The site on 3-ketoacyl-(acyl-carrier-protein) reductase from Pseudomonadota poses a mixed chemical problem. It is built largely from loops, where oily side chains lie beside charged groups and exposed backbone. A binder, here a 67-residue miniprotein, has to cover the oily parts without stranding polar groups away from water. All structures and outcomes below are computed, and none has been tested in an experiment.

Target sequence: MIEHLKLAGKVALVQGGSRGIGAAIVQRLAKEGAAVAFTYVSSEVSALEIQDSIVANGGRALAIRADSADEKAIRQAVQTTAETLGRLDILVNNAGILAIAPLNEFSMQDFDKTLAINVRSVFIASQEAARHMEEGGRIINIGSTNADRMPFAGGATYAMSKSALIGLTKGMARDLGPQGITVNNVQPGPVDTDMNPAQGEFAETLKALMALPRYGTSDEIASFVAYLAGPEAGYITGASLTIDGGFSA

Starting binder: SRDEPIEDATPEELQEAGEELVQELIEMTGGVEYDDFEYEQLLQIAKVTTKHFGELMFFLIVMVMMN

The predicted pose of the binder on its target:
Amino acid sequence: MIEHLKLAGKVALVQGGSRGIGAAIVQRLAKEGAAVAFTYVSSEVSALEIQDSIVANGGRALAIRADSADEKAIRQAVQTTAETLGRLDILVNNAGILAIAPLNEFSMQDFDKTLAINVRSVFIASQEAARHMEEGGRIINIGSTNADRMPFAGGATYAMSKSALIGLTKGMARDLGPQGITVNNVQPGPVDTDMNPAQGEFAETLKALMALPRYGTSDEIASFVAYLAGPEAGYITGASLTIDGGFSA
Amino acid sequence: SRDEPIEDATPEELQEAGEELVQELIEMTGGVEYDDFEYEQLLQIAKVTTKHFGELMFFLIVMVMMN
Repeated sequence: MIEHLKLAGKVALVQGGSRGIGAAIVQRLAKEGAAVAFTYVSSEVSALEIQDSIVANGGRALAIRADSADEKAIRQAVQTTAETLGRLDILVNNAGILAIAPLNEFSMQDFDKTLAINVRSVFIASQEAARHMEEGGRIINIGSTNADRMPFAGGATYAMSKSALIGLTKGMARDLGPQGITVNNVQPGPVDTDMNPAQGEFAETLKALMALPRYGTSDEIASFVAYLAGPEAGYITGASLTIDGGFSA
Repeated sequence: SRDEPIEDATPEELQEAGEELVQELIEMTGGVEYDDFEYEQLLQIAKVTTKHFGELMFFLIVMVMMN
């Protein structure tokens, strides 16, 4: 059964895998047959629950505490994954933060932290991961529809940081393509957070923001990531791929 | 009302309003347990939106931007 799964024999590392989209990606890649390492910063209980669930279902999982603002921690997480699970085939860069403030009150501390986690960590993890990858390797960055549309005040630095992934993805795809490694950027829109969308005021706001009048699910994003990680996606590289229900249209 | 900013609120008033907003979000999500880092991130957004954008903007930002 597992030997026929599309990611059987593959090893993945997911940066920021303890909740939300990241957790859904971890679980989906494991369901598709990959051995999956993932990082977390402070959600150890949640991380261990994910690890234990995957192991209980016959998979392999490894939770690694690593702060995405710390270069040494990022590189060590990549090295630990390759050493413990034997190889590294798939890197998903999902770690990120959101800081919101009016332009005139946005601190340089939050600016620097946003760049360090949302941009610099992606470069560091990708650089290290490429040292362990062979032909068929996959780097998948989790950006945001907010690279293309920012309808809210206070989000300038976040939008900038997610836009930086567009260019970074193109550059890394050029550098790593000759090795048979693809690099892509996934740009999700709003994803279901268990909030009740039946409230009238939120329903009208949703219709105004979206072509599809609903949130996406974490599983929809994870399914797309699993496709990009798989054998059929080998001609997709350097792309920024929007999956946002039409939020940015 | 809730869609009006409270630009002259004191830090203490913003702390209290922000905590109430995050608690309301927790209730809307069926009791999701945020860790200390996630809670502080939500609290900072709640205080900024209360002061500058109105409380309803907090929910829209969380719903749209925090995945």

Binder residues are identified by position, while names such as R19 always belong to the target. The starting binder is the first running best.

## Positions 52 and 66

What comes of H to F at position 52 with M to W at position 66? The design comes out ahead in the prediction and becomes the running best. Phenylalanine gives up a hydrogen bond to E105 but lies against both it and P102, whose ring may suit a nonpolar neighbor. Tryptophan only grazes L98, where methionine packed, so its contacts show no obvious benefit.

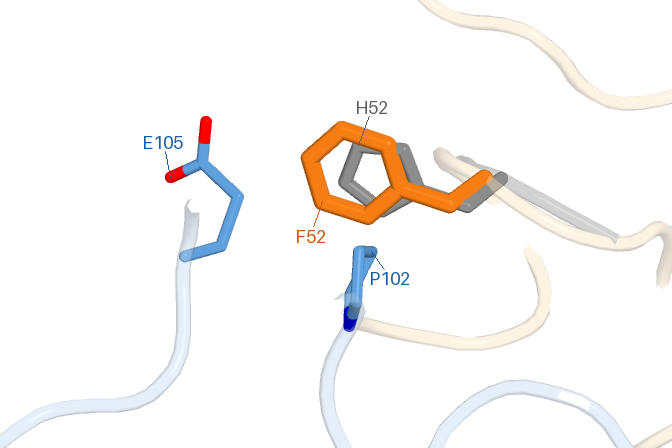
H to F at position 52 beside P102 and E105, with the old side chain gray, the new one orange and target residues blue. Each close-up shows one of several predicted models, with close polar atoms joined by dashes; the text goes by what most predictions agree on, which may be fewer bonds.

## Positions 35, 45 and 61

How do D to W at position 35, I to M at 45 and I to D at 61 fare? They bring a large predicted loss, with no reliable placement of the binder. The original aspartate hydrogen-bonds to S42 and S43, while the isoleucines cover L98, I100 and F152. A charge at 61 is probably costly among such oily neighbors.

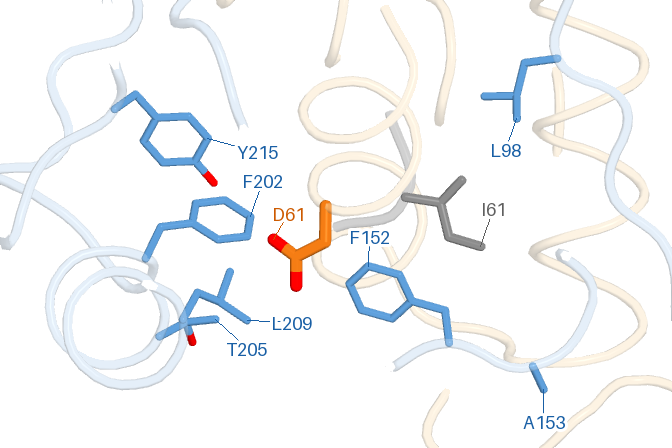
I to D at position 61, overlaid on the earlier pose near L98, F152 and F202.

## Positions 34 and 64

What about Y to H at position 34 and V to Y at 64? This design ranks lower. Histidine loses a faint touch on R19. Tyrosine keeps valine's partners, F152, P190 and F247, and adds L206 and L209, but contacts with S43, L98 and I100 disappear elsewhere. The larger ring may be nudging the binder aside.

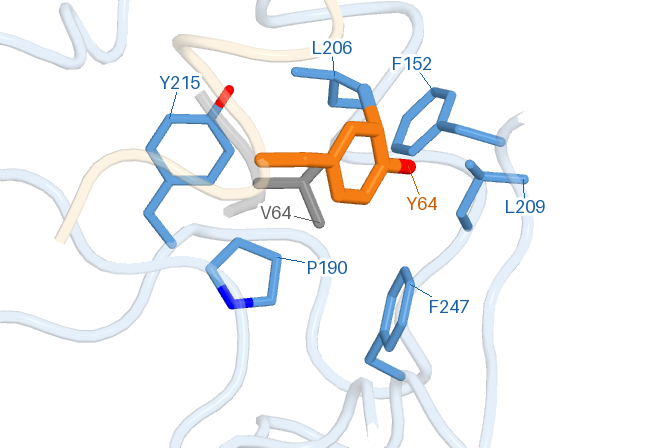
V to Y at position 64 among F152, P190, L206, L209 and F247.

## Positions 35, 38 and 64

Where do D to P at position 35, E to S at 38 and V to T at 64 lead? The design falls far behind in the prediction, and its pose is uncertain. The mutations remove the side chains that bond to S42, S43 and R19, and put a hydroxyl on the residue that faced F152 and F247. Any could be responsible.

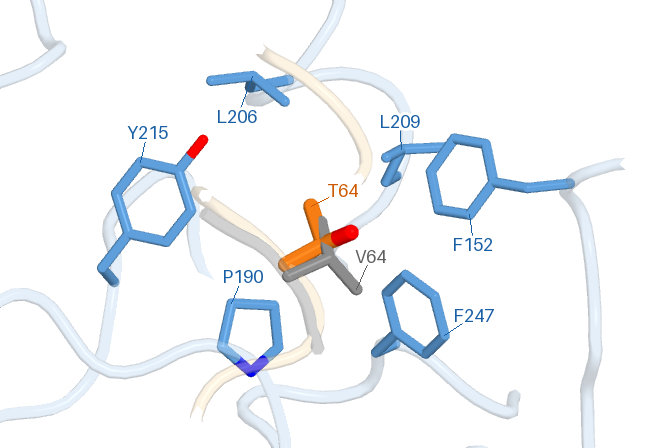
V to T at position 64, with F152, P190 and F247.

## Positions 45 and 59

What follows from I to L at position 45 and F to I at 59? The pair is predicted to diminish binding. Leucine keeps I100 but loses L98. Isoleucine still meets F202, although position 60 no longer does. Both replacements are hydrophobic, which suggests that shape matters as well as oiliness.

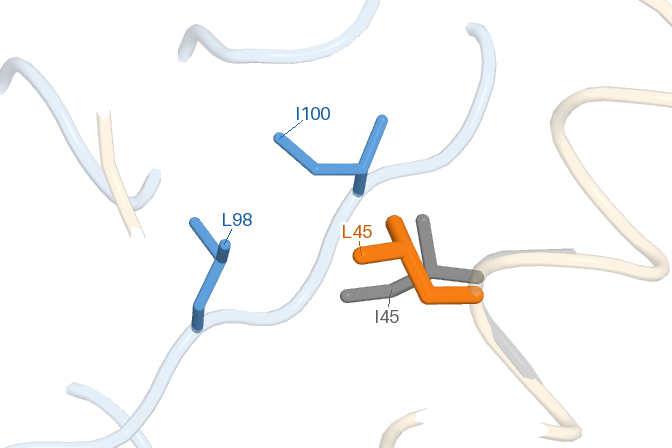
I to L at position 45 beside L98 and I100.

## Positions 63 and 65

How does the site take M to R at position 63 and M to F at 65? The result is a predicted loss. Arginine trades M195 and F202 for Y215 and a salt bridge to D192. Phenylalanine retains L98, N146 and F152 but loses I100, M150 and Y158. Flexible methionines may follow these surfaces more closely.

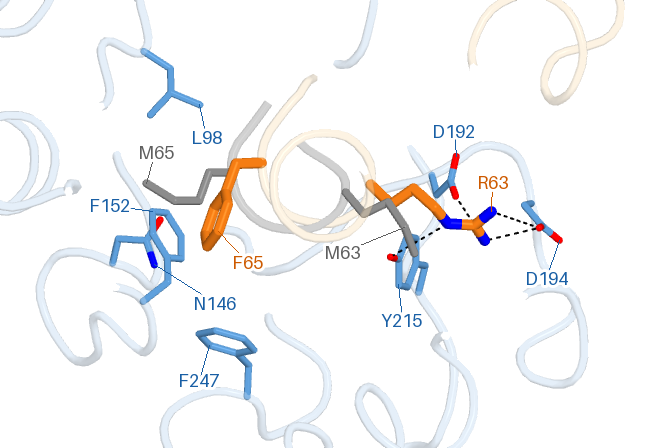
M to R at position 63 and M to F at 65, with L98, N146, F152, D192 and Y215.

## Positions 37 and 45

What happens with F to K at position 37 and I to P at 45? The design ranks far lower, and no dependable pose emerges. The old side chains covered I97, L98 and I100. Lysine brings charge to that oily stretch, and proline probably disrupts the binder's second helix.

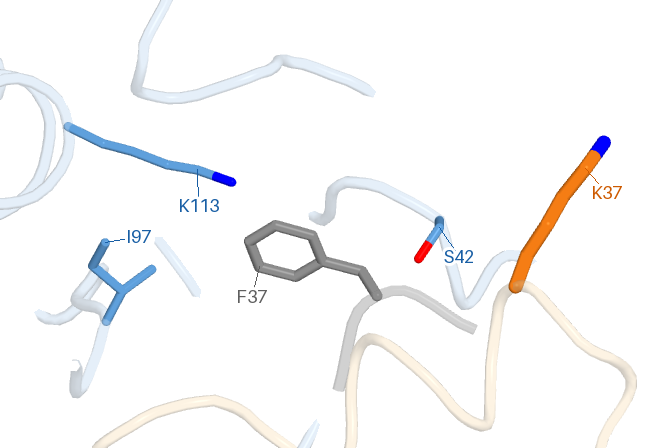
F to K at position 37, overlaid on the earlier pose near S42, I97 and K113.

## Positions 45 and 61

What is the effect of I to R at position 45 and I to T at 61? They are predicted to be harmful. Arginine stays on L98 and hydrogen-bonds to its backbone, but leaves I100. Threonine keeps I100 and loses F152. The new bond apparently cannot repay the lost nonpolar coverage.

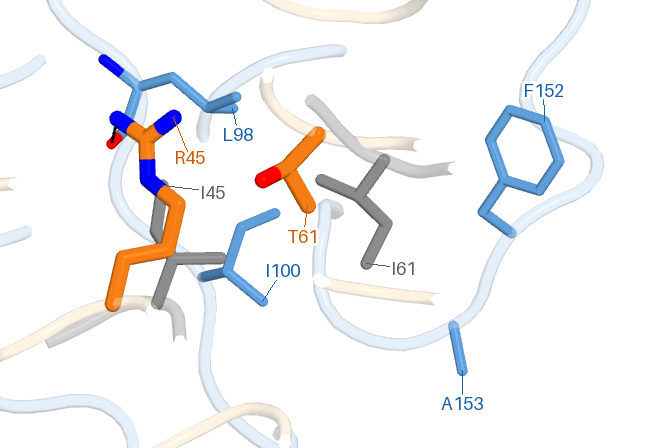
I to R at position 45 and I to T at 61, with L98, I100 and F152.

## Positions 37 and 38

How about F to Y at position 37 and E to Y at 38? Together they are predicted to boost binding, and this becomes the running best. The ring at 37 moves from I97 to V41. Position 38 gives up its salt bridge with R19 but still packs there, plausibly because an aromatic face suits arginine's flat, charged end.

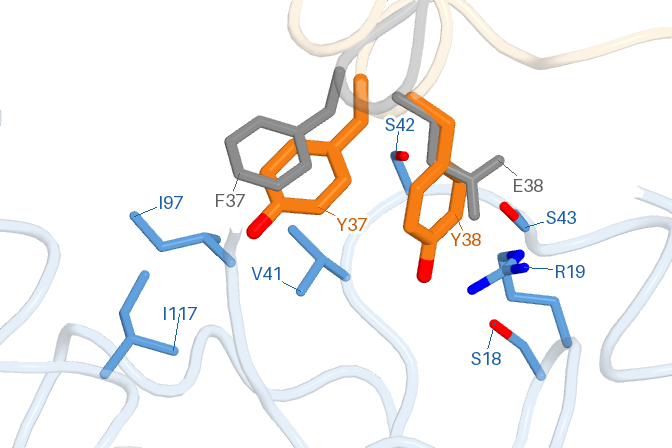
F to Y at position 37 and E to Y at 38, with R19, V41 and I97.

## Positions 28 and 59

What do M to R at position 28 and F to V at 59 do? The design comes out behind in the prediction. Both old side chains rested on F202, and neither replacement does. Arginine merely brushes N196 and A198, and valine seems too short to hold any lasting contact.

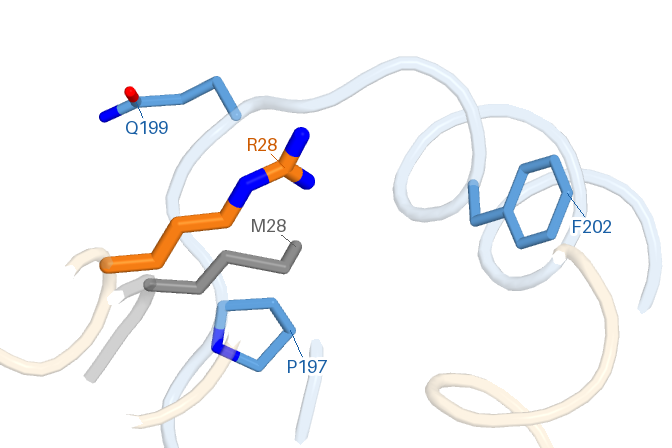
M to R at position 28 near P197, Q199 and F202.

## Positions 29 and 34

What results from T to S at position 29 and Y to L at 34? A predicted gain makes this the running best. Serine keeps M195 and adds a hydrogen bond to the backbone of N196. Leucine packs on M195, which tyrosine only skimmed. Positions 59 and 62 now reach P197 and position 63 reaches A198, so the smaller side chains may let this target loop settle closer.

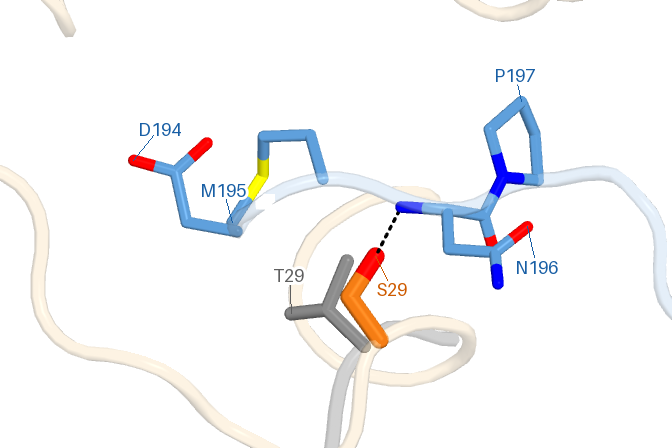
T to S at position 29 beside D194, M195, N196 and P197.

## Positions 17, 57 and 67

How do A to K at position 17, M to Q at 57 and N to Q at 67 compare? The design ranks higher and takes over as the running best. Position 17 has no regular target partner either way, and 57 loosens its contact with F152. The longer glutamine at 67 keeps both the backbone bond and the packing with I21 while adding a hydrogen bond to Y158, the likeliest source of the gain.

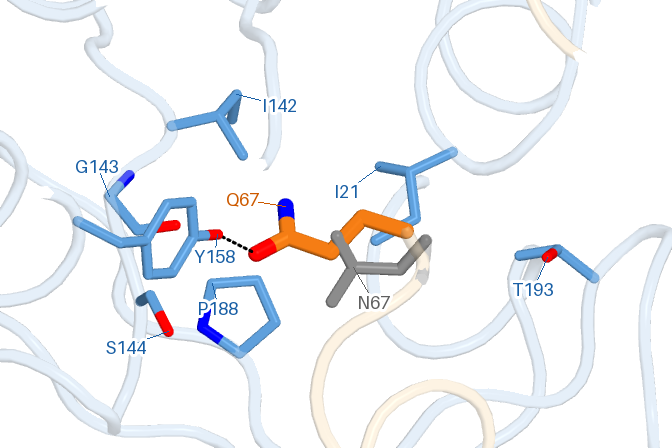
N to Q at position 67, with I21, S144 and Y158.

## Positions 29 and 60

What comes of S to I at position 29 and L to Y at 60? They are predicted to diminish binding sharply. Isoleucine adds P197 but has no hydroxyl for the bond to N196. Tyrosine adds L206 to leucine's partners, F152, F202 and T205. Meanwhile position 25 loses M195 and P197, suggesting that extra bulk disturbs the fit along that loop.

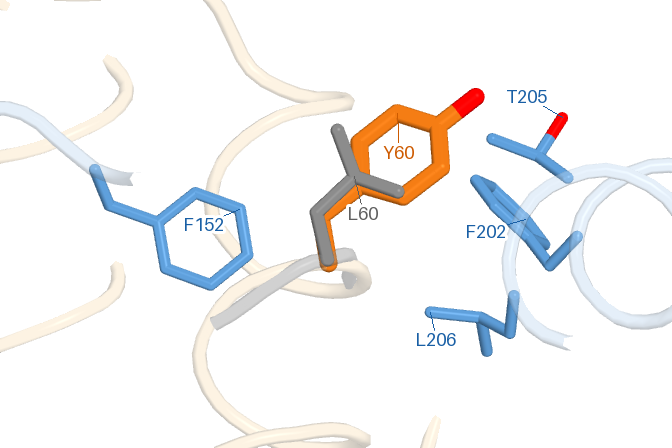
L to Y at position 60 among F152, F202, T205 and L206.

## Positions 52 and 63

Where do F to M at position 52 and M to F at 63 leave the design? It lands far behind in the prediction. Position 52 keeps P102 and E105, so suspicion falls on 63. There phenylalanine gains N196 but loses A198, F202, T205 and Y215, including the backbone hydrogen bond to Y215. A rigid ring probably cannot follow methionine's path.

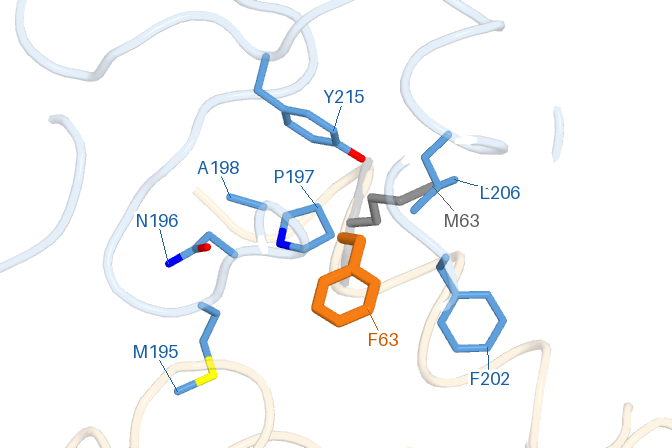
M to F at position 63, with N196, P197, F202, L206 and Y215.

## Positions 38 and 57

What about Y to M at position 38 and Q to E at 57? The predicted loss is large. Methionine still packs on R19, and glutamate, like glutamine, hardly reaches F152. Farther away, positions 25 and 28 lose P197. The missing ring or the added charge may matter, but the local contacts do not explain so large a drop.

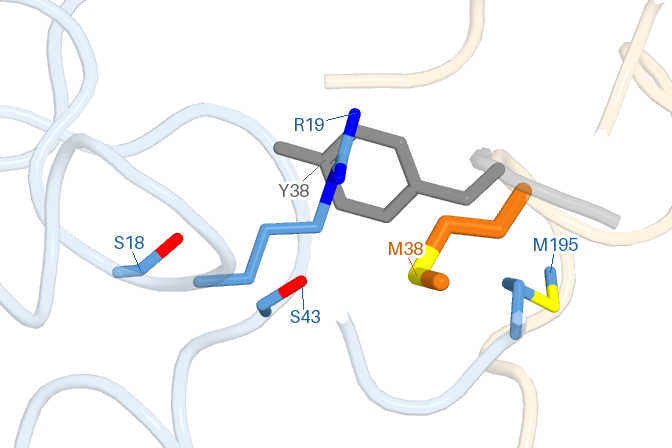
Y to M at position 38 near S18, R19 and S43.

## Positions 41 and 65

How do Q to E at position 41 and M to D at 65 turn out? They are predicted to be very harmful. Glutamate slips almost entirely off I97. Aspartate gains hydrogen bonds to S144 and Y158 but loses N146 and M150. Those bonds probably fail to offset the cost of burying a charge beside L98 and F152.

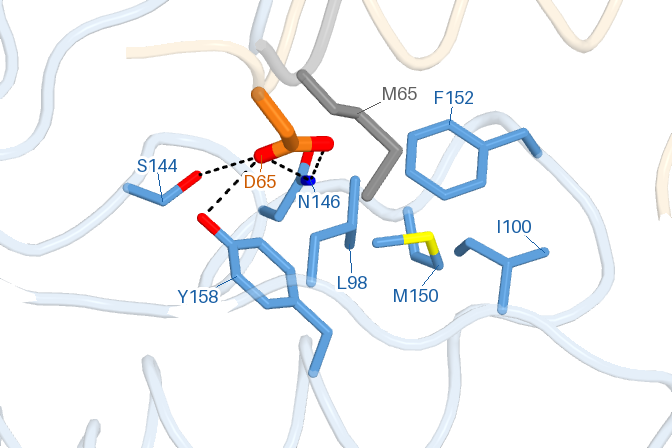
M to D at position 65, with L98, S144, M150, F152 and Y158.

## Positions 38 and 66

What follows from Y to E at position 38 and W to M at 66? This return to two starting residues ranks far lower. Glutamate restores the salt bridge with R19. In the running best, however, tryptophan now spans R19 and M195 and hydrogen-bonds to D194, whereas methionine meets only L98. Losing that span may loosen the loop, since bonds to N196 and Q199 also vanish.

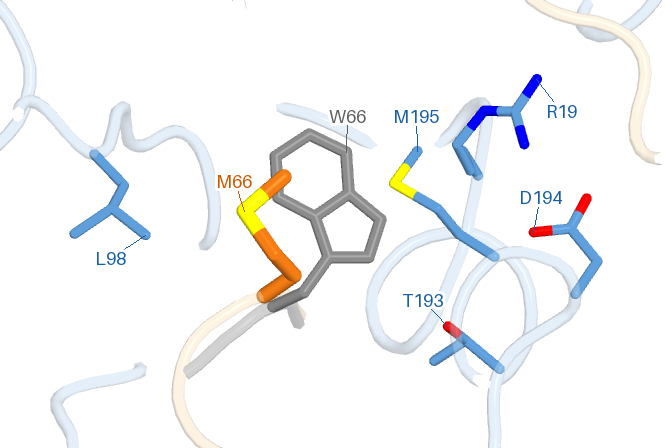
W to M at position 66, with R19, L98, D194 and M195.

## What the target wants

The best design overall carries the mutations at positions 17, 29, 34, 37, 38, 52, 57, 66 and 67. It ranks far higher than the start, and its interface is predicted with confidence.

Final binder: SRDEPIEDATPEELQEKGEELVQELIEMSGGVELDDYYYEQLLQIAKVTTKFFGELQFFLIVMVMWQ

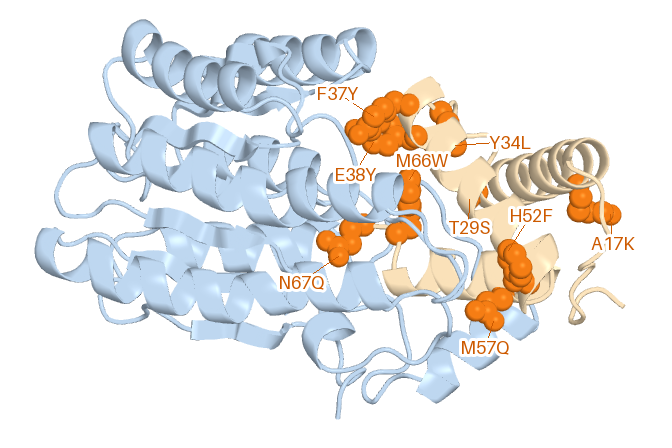
The final complex, with the target pale blue, the binder pale orange and side chains that differ from the start as orange spheres.

Because mutations always came in groups, each single preference is an inference. The predictions favor a closely fitted hydrophobic core: isoleucines at 45 and 61 against I100, leucine at 60 and valine at 64 against F152, and methionines at 63 and 65 reaching Y215 and Y158 respectively. Methionine at 28 and phenylalanine at 59 cover F202.

Around that core, they favor aromatic rings at 37, 38, 52 and 66, facing V41, R19, P102 and M195 respectively, with leucine at 34 also on M195. Polar side chains belong where they have partners: serine at 29 for the N196 backbone, aspartate at 35 for S42 and glutamine at 67 for Y158.

The predictions argue against charges on the oily patches, proline at 45, and aromatic rings at 60, 63, 64 or 65. A new salt bridge or hydrogen bond is not expected to help when it comes at the price of nonpolar packing.